# Reading a helical minibinder against a DUF6514 family protein

The target is a DUF6514 family protein from Clostridium.

Target sequence: MLLNREVTTQYSHNSERKYIYRITEDLLDGIKEYGIEVIREDKSEGIITRCVREEVKHISSKKEWVFQILSILSRNEVSPIHLVDVIGEYMDSSSCLV

Starting minibinder: SSARRRREAEDANESEPVLLMRVDFLARLYVQRYIRPRSAADFRRLVAEVIRRTLARKAERPGLLSREVRRYAIALVQEMAAAR

The predicted pose of the binder on its target:
């Protein structure tokens, strides 16, 4: 089971965008809980011109559930700026992972 | 259509444990987003408060759909954030 995923997309002649999706972990009241970190790196001519990062901690103690969310985010190339909204929409929908 | 019909049926039939799990998740997500507590203890206390008040609202209004209960929890977090 992969804890990190990277997606690189070339969106113009000399520009690319890399998304990095990571499972993070931290303790809450002695219980290990997992979160998600998303980083977007925009490059032009090999130089990083923009970097955006967002993290949601304490999503669940069930690693496999958080990994399923990570997979959805990476497959859809979800940007850090939309991370919370996308996760919230999935959890509020009838197609929830539970 | 059938997708909309299925979604509505699932919300109407959502079990109490599933509803609680979804409310807990949404509270954790939006407390982080809108309140941004500085400590794990503060985070836990705020999430518990959202859950407690959401369940109290559900008990007060037994006819609420699961979706309405979940949306109440989200609105509550936003209200708590604005009051700070």
């Amino acid at each position: 089971m992969l804890l990190n995923r990277e997606v690189t997309t070339q969106y113009s002649h000399n520009s690319e965008r890399k998304y990095i999706y990571r499972i993070t972990e931290d303790l809450l009241d002695g219980i290990k809980e997992y979160g998600i970190e998303v980083i977007r790196e925009d490059k032009s001519e090999g130089i990083i011109t923009r970097c955006v990062r967002e993290e949601v901690k304490h999503i669940s103690s069930k690693k496999e559930w958080v990994f399923q969310i990570l997979s959805i985010l990476s497959r859809n190339e979800v940007s850090p700026i939309h991370l919370v909204d996308v996760i919230g929409e999935y959890m509020d929908s009838s197609s929830c992972l539970v | 259509s059938s997708a909309r019909r299925r979604r509505e049926a699932e919300d109407a039939n959502e079990s109490e444990p599933v509803l609680l799990m979804r409310v807990d998740f949404l509270a954790r997500l939006y407390v982080q987003r809108y309140i941004r507590p500085r400590s794990a203890a503060d985070f836990r206390r705020l999430v518990a408060e959202v859950i407690r008040r959401t369940l109290a609202r559900k008990a007060e209004r037994p006819g609420l759909l699961s979706r309405e209960v979940r949306r109440y929890a989200i609105a509550l977090v936003q209200e708590m954030a604005a009051a700070r």

Everything reported here, structures and outcomes alike, was computed; no binding was measured in the laboratory.

## The middle of helix 2, and its neighbor on helix 3

The first mutant carried two mutations: glutamate in place of Arg28 on the binder's helix 2, and glutamine in place of Arg44 on helix 3. Predicted affinity fell sharply, so the starting design stayed the parent. In that parent, Arg28 formed a salt bridge with the target's Glu33 and its side chain hydrogen-bonded to the backbone of His58, while Arg44 paired with the target's Asp29. The model found no dependable placement for the mutant, so there were no new contacts to compare. A likely reason is charge: Glu28 would face the acidic Glu33, and Gln44 cannot form a salt bridge with Asp29. The two effects cannot be separated.

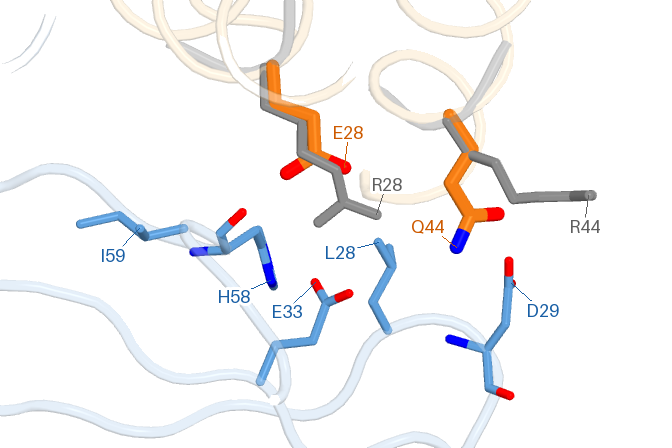
Glutamate in place of Arg28 and glutamine in place of Arg44, laid onto the earlier design's pose, with old side chains in gray, new ones in orange and target residues, including Glu33, Asp29 and His58, in blue. Here and below, any dashes link polar atoms that lie close in one sampled model; the text counts only contacts that most of the models share.

The second mutant went back to the same parent and put methionine in place of Phe25 and glutamine in place of Arg28, both on helix 2. It came out far behind in the prediction, and the parent was kept. Phe25 had sat among the target's Ile59, Trp65, Ile69, Ile87 and Met91, a largely greasy patch. Methionine is also hydrophobic, whereas glutamine is neutral and cannot replace the salt bridge to Glu33. That loss probably contributed, but the pair was tested together and again gave no reliable pose.

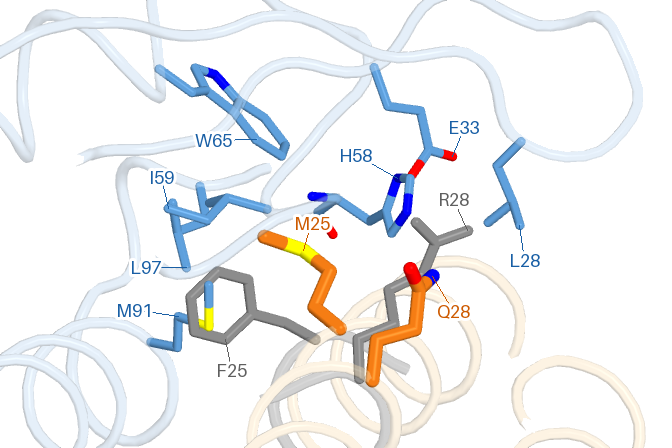
Methionine in place of Phe25 and glutamine in place of Arg28, with target residues including Trp65, Met91, Glu33 and His58.

Next came a single mutation, glutamine in place of Arg33, further along helix 2. This mutant was predicted to bind more weakly than the parent, which remained unchanged. Arg33 had lain against the target's Val84 and formed a salt bridge with Asp85. Glutamine has no charge to offer Asp85, which may explain the fall, although the mutant's own interface could not be modelled with confidence.

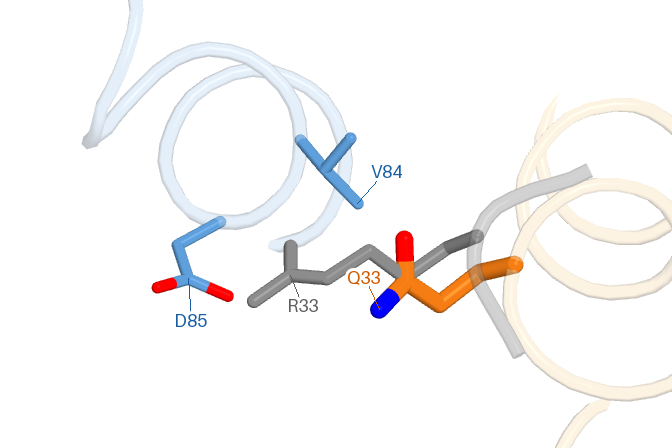
Glutamine in place of Arg33, with the target's Val84 and Asp85.

## Helix 4 at the target's Asp92

The following mutant had valine in place of Arg70 on helix 4. Predicted affinity fell, and the parent held. Arg70's side chain had both a salt bridge with the target's Asp92 and a hydrogen bond to that residue's backbone. Valine can make neither, a plausible cause of the loss, though the mutant's pose was too uncertain to inspect.

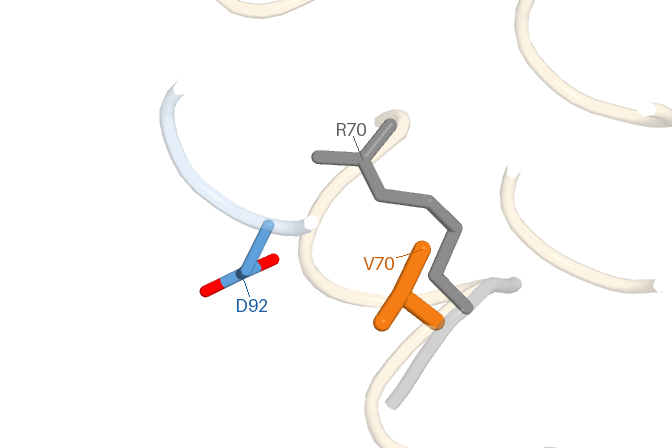
Valine in place of Arg70, with the target's Asp92.

Arg70 was then replaced by lysine, which keeps the positive charge. This mutant, too, came out behind in the prediction, so the parent did not change. Lys70 made only slight contact with the target's Met91 and Asp92, and the salt bridge was gone. Elsewhere, Arg22 gained a hydrogen bond to the backbone of Met91, while Phe25 lost its contact with Trp65. It appears that positive charge alone was not enough here; the side chain also had to engage Asp92.

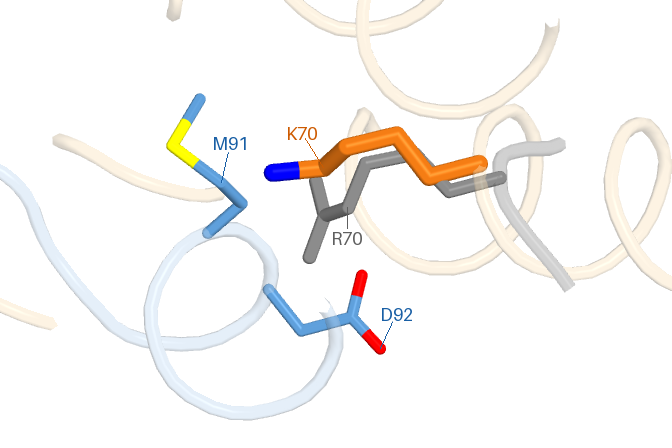
Lysine in place of Arg70, with the target's Met91 and Asp92.

## Helix 2 again, and the loop that follows

The next mutant combined isoleucine in place of Phe25 with glutamine in place of Arg33. Predicted affinity rose by a wide margin, and this mutant became the parent. Ile25 stayed in the greasy patch, touching the target's Ile59, Ser60, Trp65 and Met91, and Gln33 still lay against Val84, without the salt bridge to Asp85. Met21 gained contact with Trp65, and Arg22 a hydrogen bond to the backbone of Met91, while Gln32 lost its packing against Val56 and Lys57. Since glutamine at position 33 had lowered the prediction alone, the gain probably depended on isoleucine, a smaller side chain that is still hydrophobic. Isoleucine was never tested without Gln33, however, so the two may work as a pair.

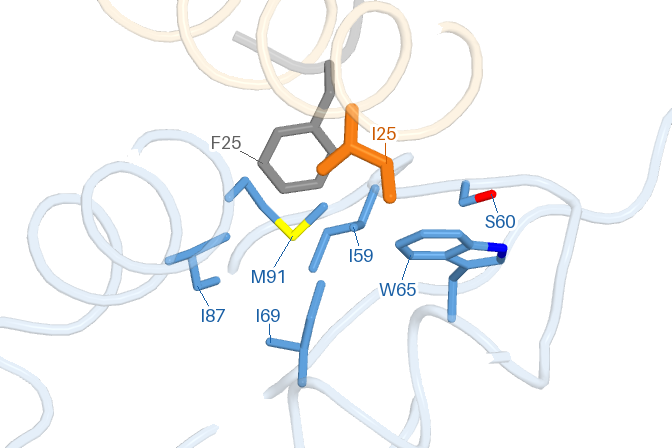
Isoleucine in place of Phe25, with target residues including Ile59, Trp65, Ile87 and Met91.

From this new parent, glutamate was put in place of Arg36, in the loop after helix 2. The mutant was predicted to bind more weakly and was not carried forward. Neither Arg36 nor Glu36 held any steady contact with the target, so the modelled interface does not explain the result.

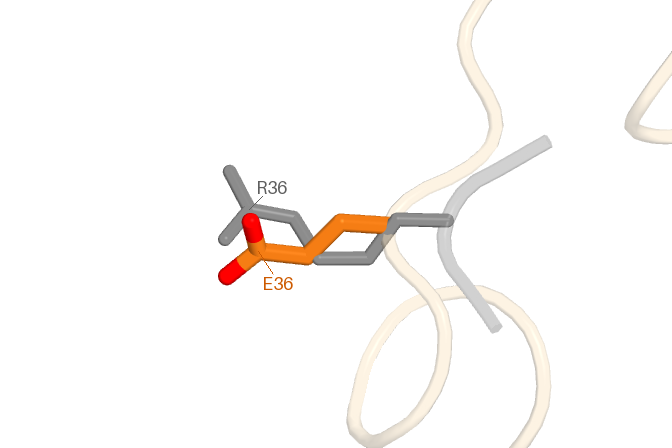
Glutamate in place of Arg36, with no target residue close enough to be drawn.

Another mutant joined histidine in place of Arg28 on helix 2 with lysine in place of Arg71 on helix 4. It fell far behind the parent in the prediction, and the parent stayed. His28 rested against the target's His58 but lost the salt bridge with Glu33, and Lys71 lost Arg71's salt bridge with Asp92. The binder also shifted: Ile25 left Ile59 and Ser60, and Arg22 lost its hydrogen bond to the backbone of Ser94, although Arg70 gained packing against Glu89. Losing two charge pairs is a reasonable explanation, with the blame unassigned between the mutations.

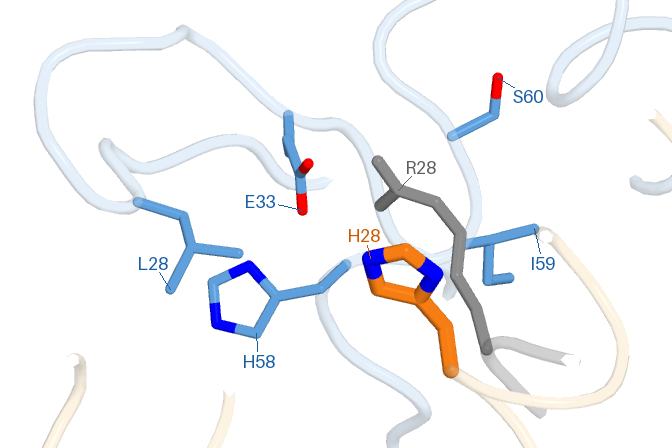
Histidine in place of Arg28, with target residues including Glu33, His58 and Ile59.

## The loop before helix 2, and the edges of the interface

Proline in place of Ser15, in the loop ahead of helix 2, made the next mutant. Its predicted affinity was essentially level with the parent's, which was retained. Neither residue kept steady contact with the target, consistent with a position that has little direct role.

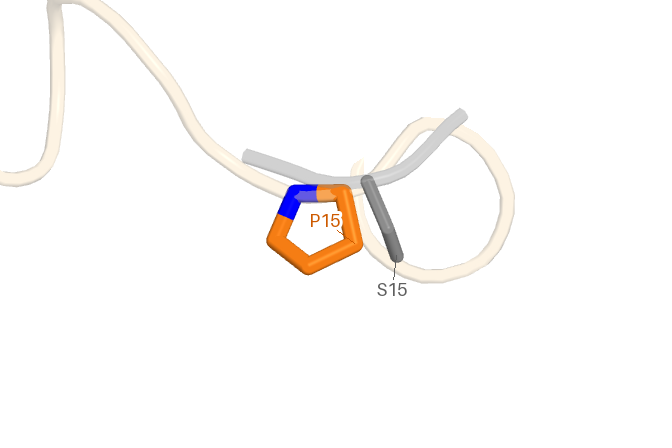
Proline in place of Ser15, with no target residue close enough to be drawn.

The mutant after that had isoleucine in place of Arg22 on helix 2 and phenylalanine in place of Ala40 on helix 3. Predicted affinity dropped steeply, and the parent was kept. Arg22 had packed against the target's Trp65 and Met91, its side chain hydrogen-bonding to the backbones of Met91 and Ser94; Ala40 had rested on Leu28. Isoleucine's side chain cannot hydrogen-bond, and phenylalanine is much bulkier than alanine. Either change could have hurt, and no trustworthy pose emerged to show which did.

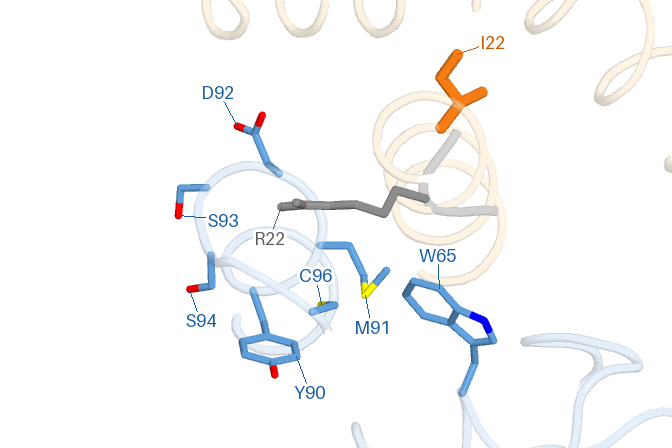
Isoleucine in place of Arg22, laid onto the earlier design's pose, with target residues including Trp65, Met91, Ser93 and Ser94.

Valine in place of Glu14, in the same loop as Ser15, came next. This mutant was predicted to bind more tightly and became the parent. Neither Glu14 nor Val14 touched the target steadily. Other contacts moved: Met21 reached Leu97, Tyr30 packed on Val84 and Ser66 on Asp92, while Arg22 lost its hydrogen bond to the backbone of Ser94, Ile25 its contact with Ser60 and Leu29 its contact with Val84. These exchanges accompany the gain, but don't establish its cause.

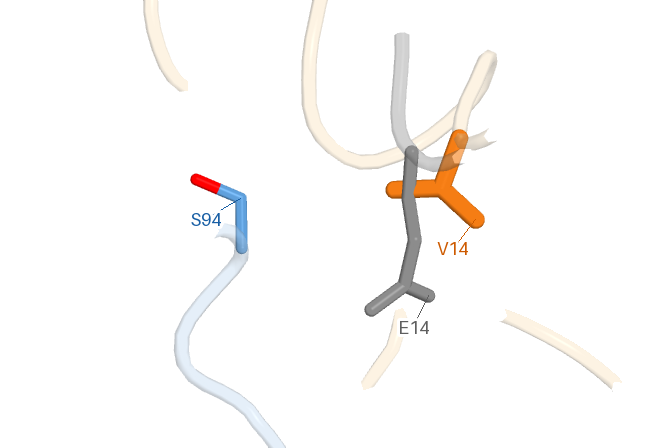
Valine in place of Glu14, with the old binder laid onto the new pose and the target's Ser94 drawn.

## Outer helix 4 and the helix 3 face

With Val14 in the parent, isoleucine was placed at Arg67 on helix 4. The prediction was nearly unchanged, and the parent stayed. Both side chains only grazed the target's Asp92. Arg44 gained packing against Asp29, and Arg22 lost its packing against Met91. So slight a contact at position 67 probably left little to lose, even with the charge removed.

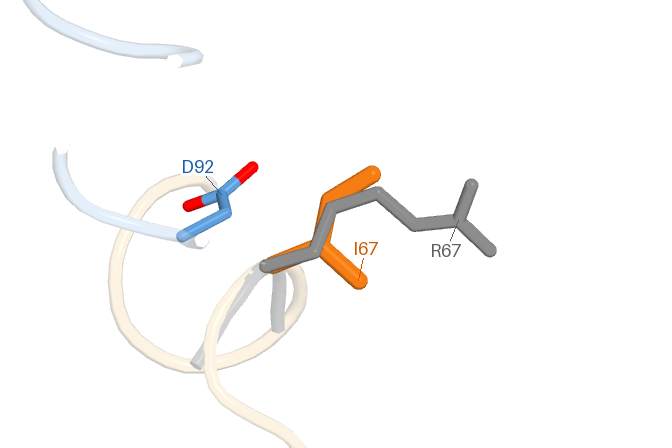
Isoleucine in place of Arg67, with the target's Asp92.

Two mutations followed together: serine in place of Asp11 on helix 1 and tyrosine in place of Phe43 on helix 3. The mutant matched the parent closely in predicted affinity and did not replace it. Asp11's faint contact with the target's Asp92 disappeared, while Tyr43 packed against Leu28 and His58 just as Phe43 had. Both residues at position 43 are aromatic, which probably kept that contact intact.

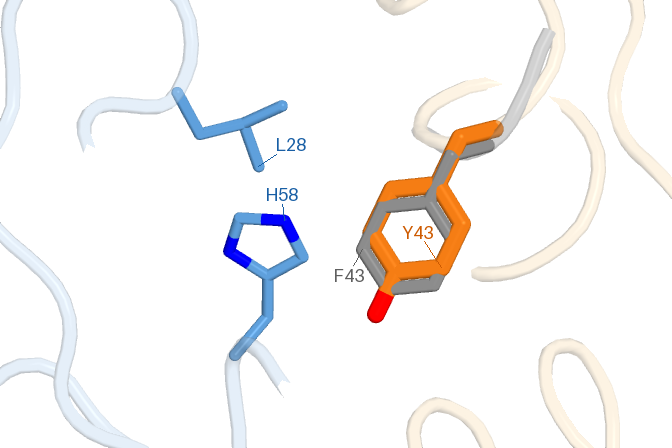
Tyrosine in place of Phe43, with the target's Leu28 and His58.

Glutamate in place of Asp11 was then paired with tyrosine in place of Ala40 on helix 3. This mutant came out behind the parent, which was kept. Tyr40 made far more contact than alanine, touching the target's Leu28, Asp29, Ile31 and Glu33 and hydrogen-bonding to Glu33. Yet Phe43 and Arg44 both lost their packing against Leu28, and Arg44 its salt bridge with Asp29. The larger side chain may have displaced its neighbors, though Glu11 changed at the same time.

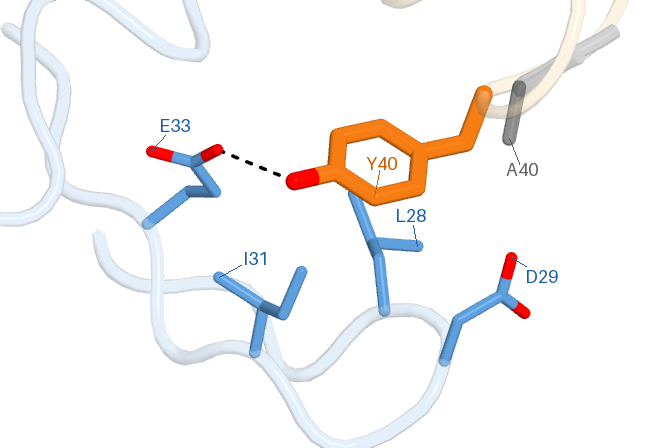
Tyrosine in place of Ala40, with the target's Leu28, Asp29, Ile31 and Glu33.

## Back to Arg70, Phe43 and Arg22

Aspartate was next put in place of Arg70 on helix 4. Predicted affinity fell heavily, leaving the parent as it was. In this parent, Arg70 hydrogen-bonded to the backbone of the target's Gly88, packed against Gly88, Glu89 and Asp92, and kept its salt bridge with Asp92. Aspartate reverses the charge beside two acidic residues, so repulsion is the likely reason. The mutant had no settled pose.

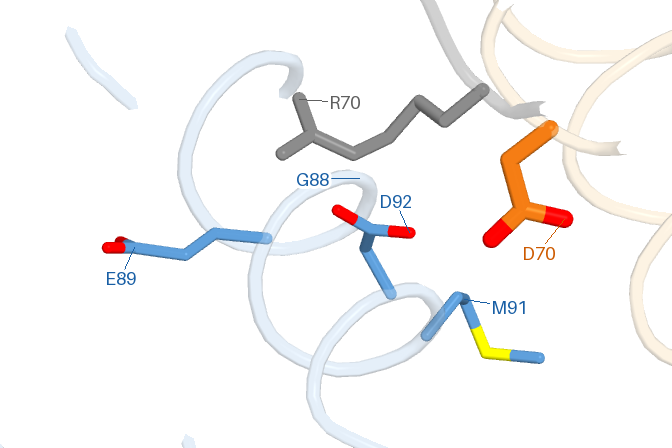
Aspartate in place of Arg70, with the target's Gly88, Glu89, Met91 and Asp92.

Tyrosine in place of Phe43 was also tried on its own. It was predicted to bind about as well as the parent, which stayed in place. Tyr43 again held Leu28 and His58, while Arg44 exchanged packing on Leu28 for packing on Asp29. The extra hydroxyl seemed to bring neither help nor harm.

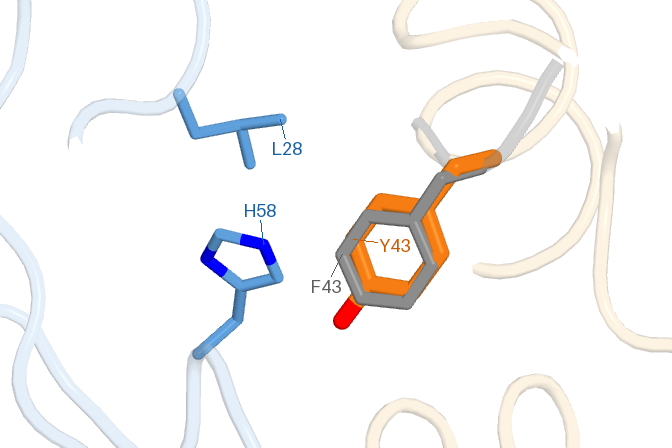
Tyrosine in place of Phe43, tested alone, with the target's Leu28 and His58.

A further mutant combined lysine in place of Arg22 on helix 2 with methionine in place of Arg70 on helix 4. It was predicted to bind much more weakly, and the parent was retained. Lys22 kept the hydrogen bonds to the backbones of the target's Met91 and Ser93, but exchanged packing on Met91 for Cys96. Met70 packed on Met91 and lost Arg70's hydrogen bond to Gly88 and salt bridge with Asp92. Arg71 did form a salt bridge with Asp92, evidently without making up the difference. Methionine's lack of charge is a likely contributor, though the lysine's share is unknown.

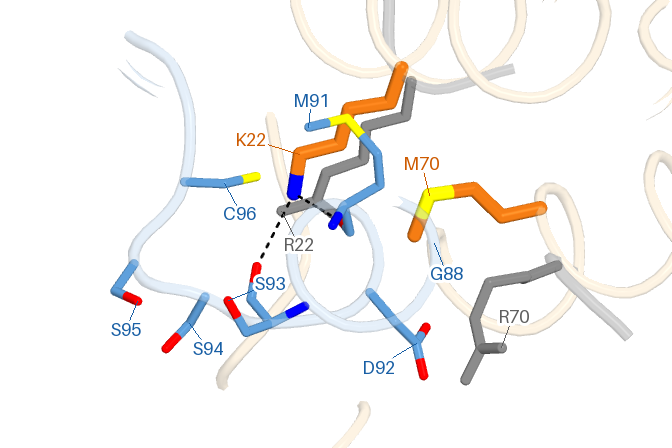
Lysine in place of Arg22 and methionine in place of Arg70, with target residues including Gly88, Met91, Asp92, Ser93 and Cys96.

## The best design

The best prediction belonged to the parent carrying Val14, Ile25 and Gln33, far ahead of the starting design.

Final minibinder: SSARRRREAEDANVSEPVLLMRVDILARLYVQQYIRPRSAADFRRLVAEVIRRTLARKAERPGLLSREVRRYAIALVQEMAAAR

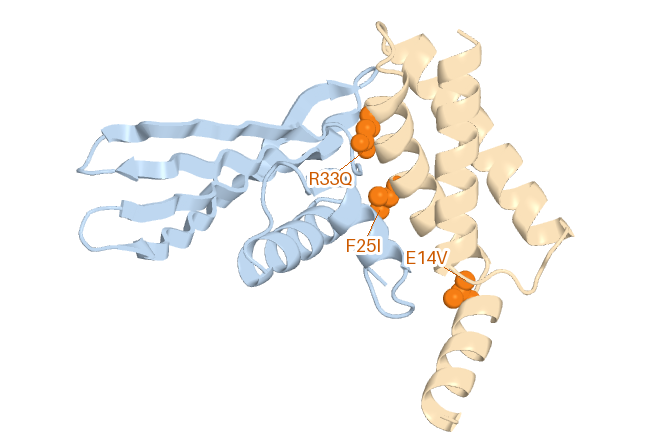
The whole final complex, with the target in pale blue, the binder in pale orange and the side chains that differ from the start as orange spheres.

## What this target wants from a binder

The predictions favor a greasy center flanked by well-placed positive charge. On helix 2, position 25 should be hydrophobic and fit among the target's Ile59 and Met91. Isoleucine did so in the best design, but its benefit was seen only alongside Gln33. That glutamine looked unfavorable with Phe25, so position 33 should be judged together with position 25.

Arginine is the clearest choice at position 70, facing Asp92 at the end of a target helix. Valine, lysine and aspartate each lowered the prediction alone, aspartate most severely. Arginine also looks favored at position 28, where it meets Glu33 and the backbone of His58, and at position 22, where it reaches the backbones of Met91 and Ser93. Every replacement at those two positions was tested with a second mutation, so that advice is less certain. Arg44, paired with Asp29, is worth keeping for the same tentative reason.

On helix 3, position 43 wants an aromatic ring against Leu28 and His58, and phenylalanine and tyrosine served about equally. Position 40 seems better left small: both aromatic replacements accompanied a fall, though never alone. Tyr40 also shows that added contacts do not guarantee a better prediction if neighboring ones are lost.

Avoid placing acidic side chains opposite Glu33 or Asp92, or giving up arginine's charge there for a neutral side chain. Away from the interface, positions 15 and 67 tolerated change, whereas valine at 14 helped and glutamate at 36 hurt for reasons the contacts do not reveal. Such positions still deserve testing.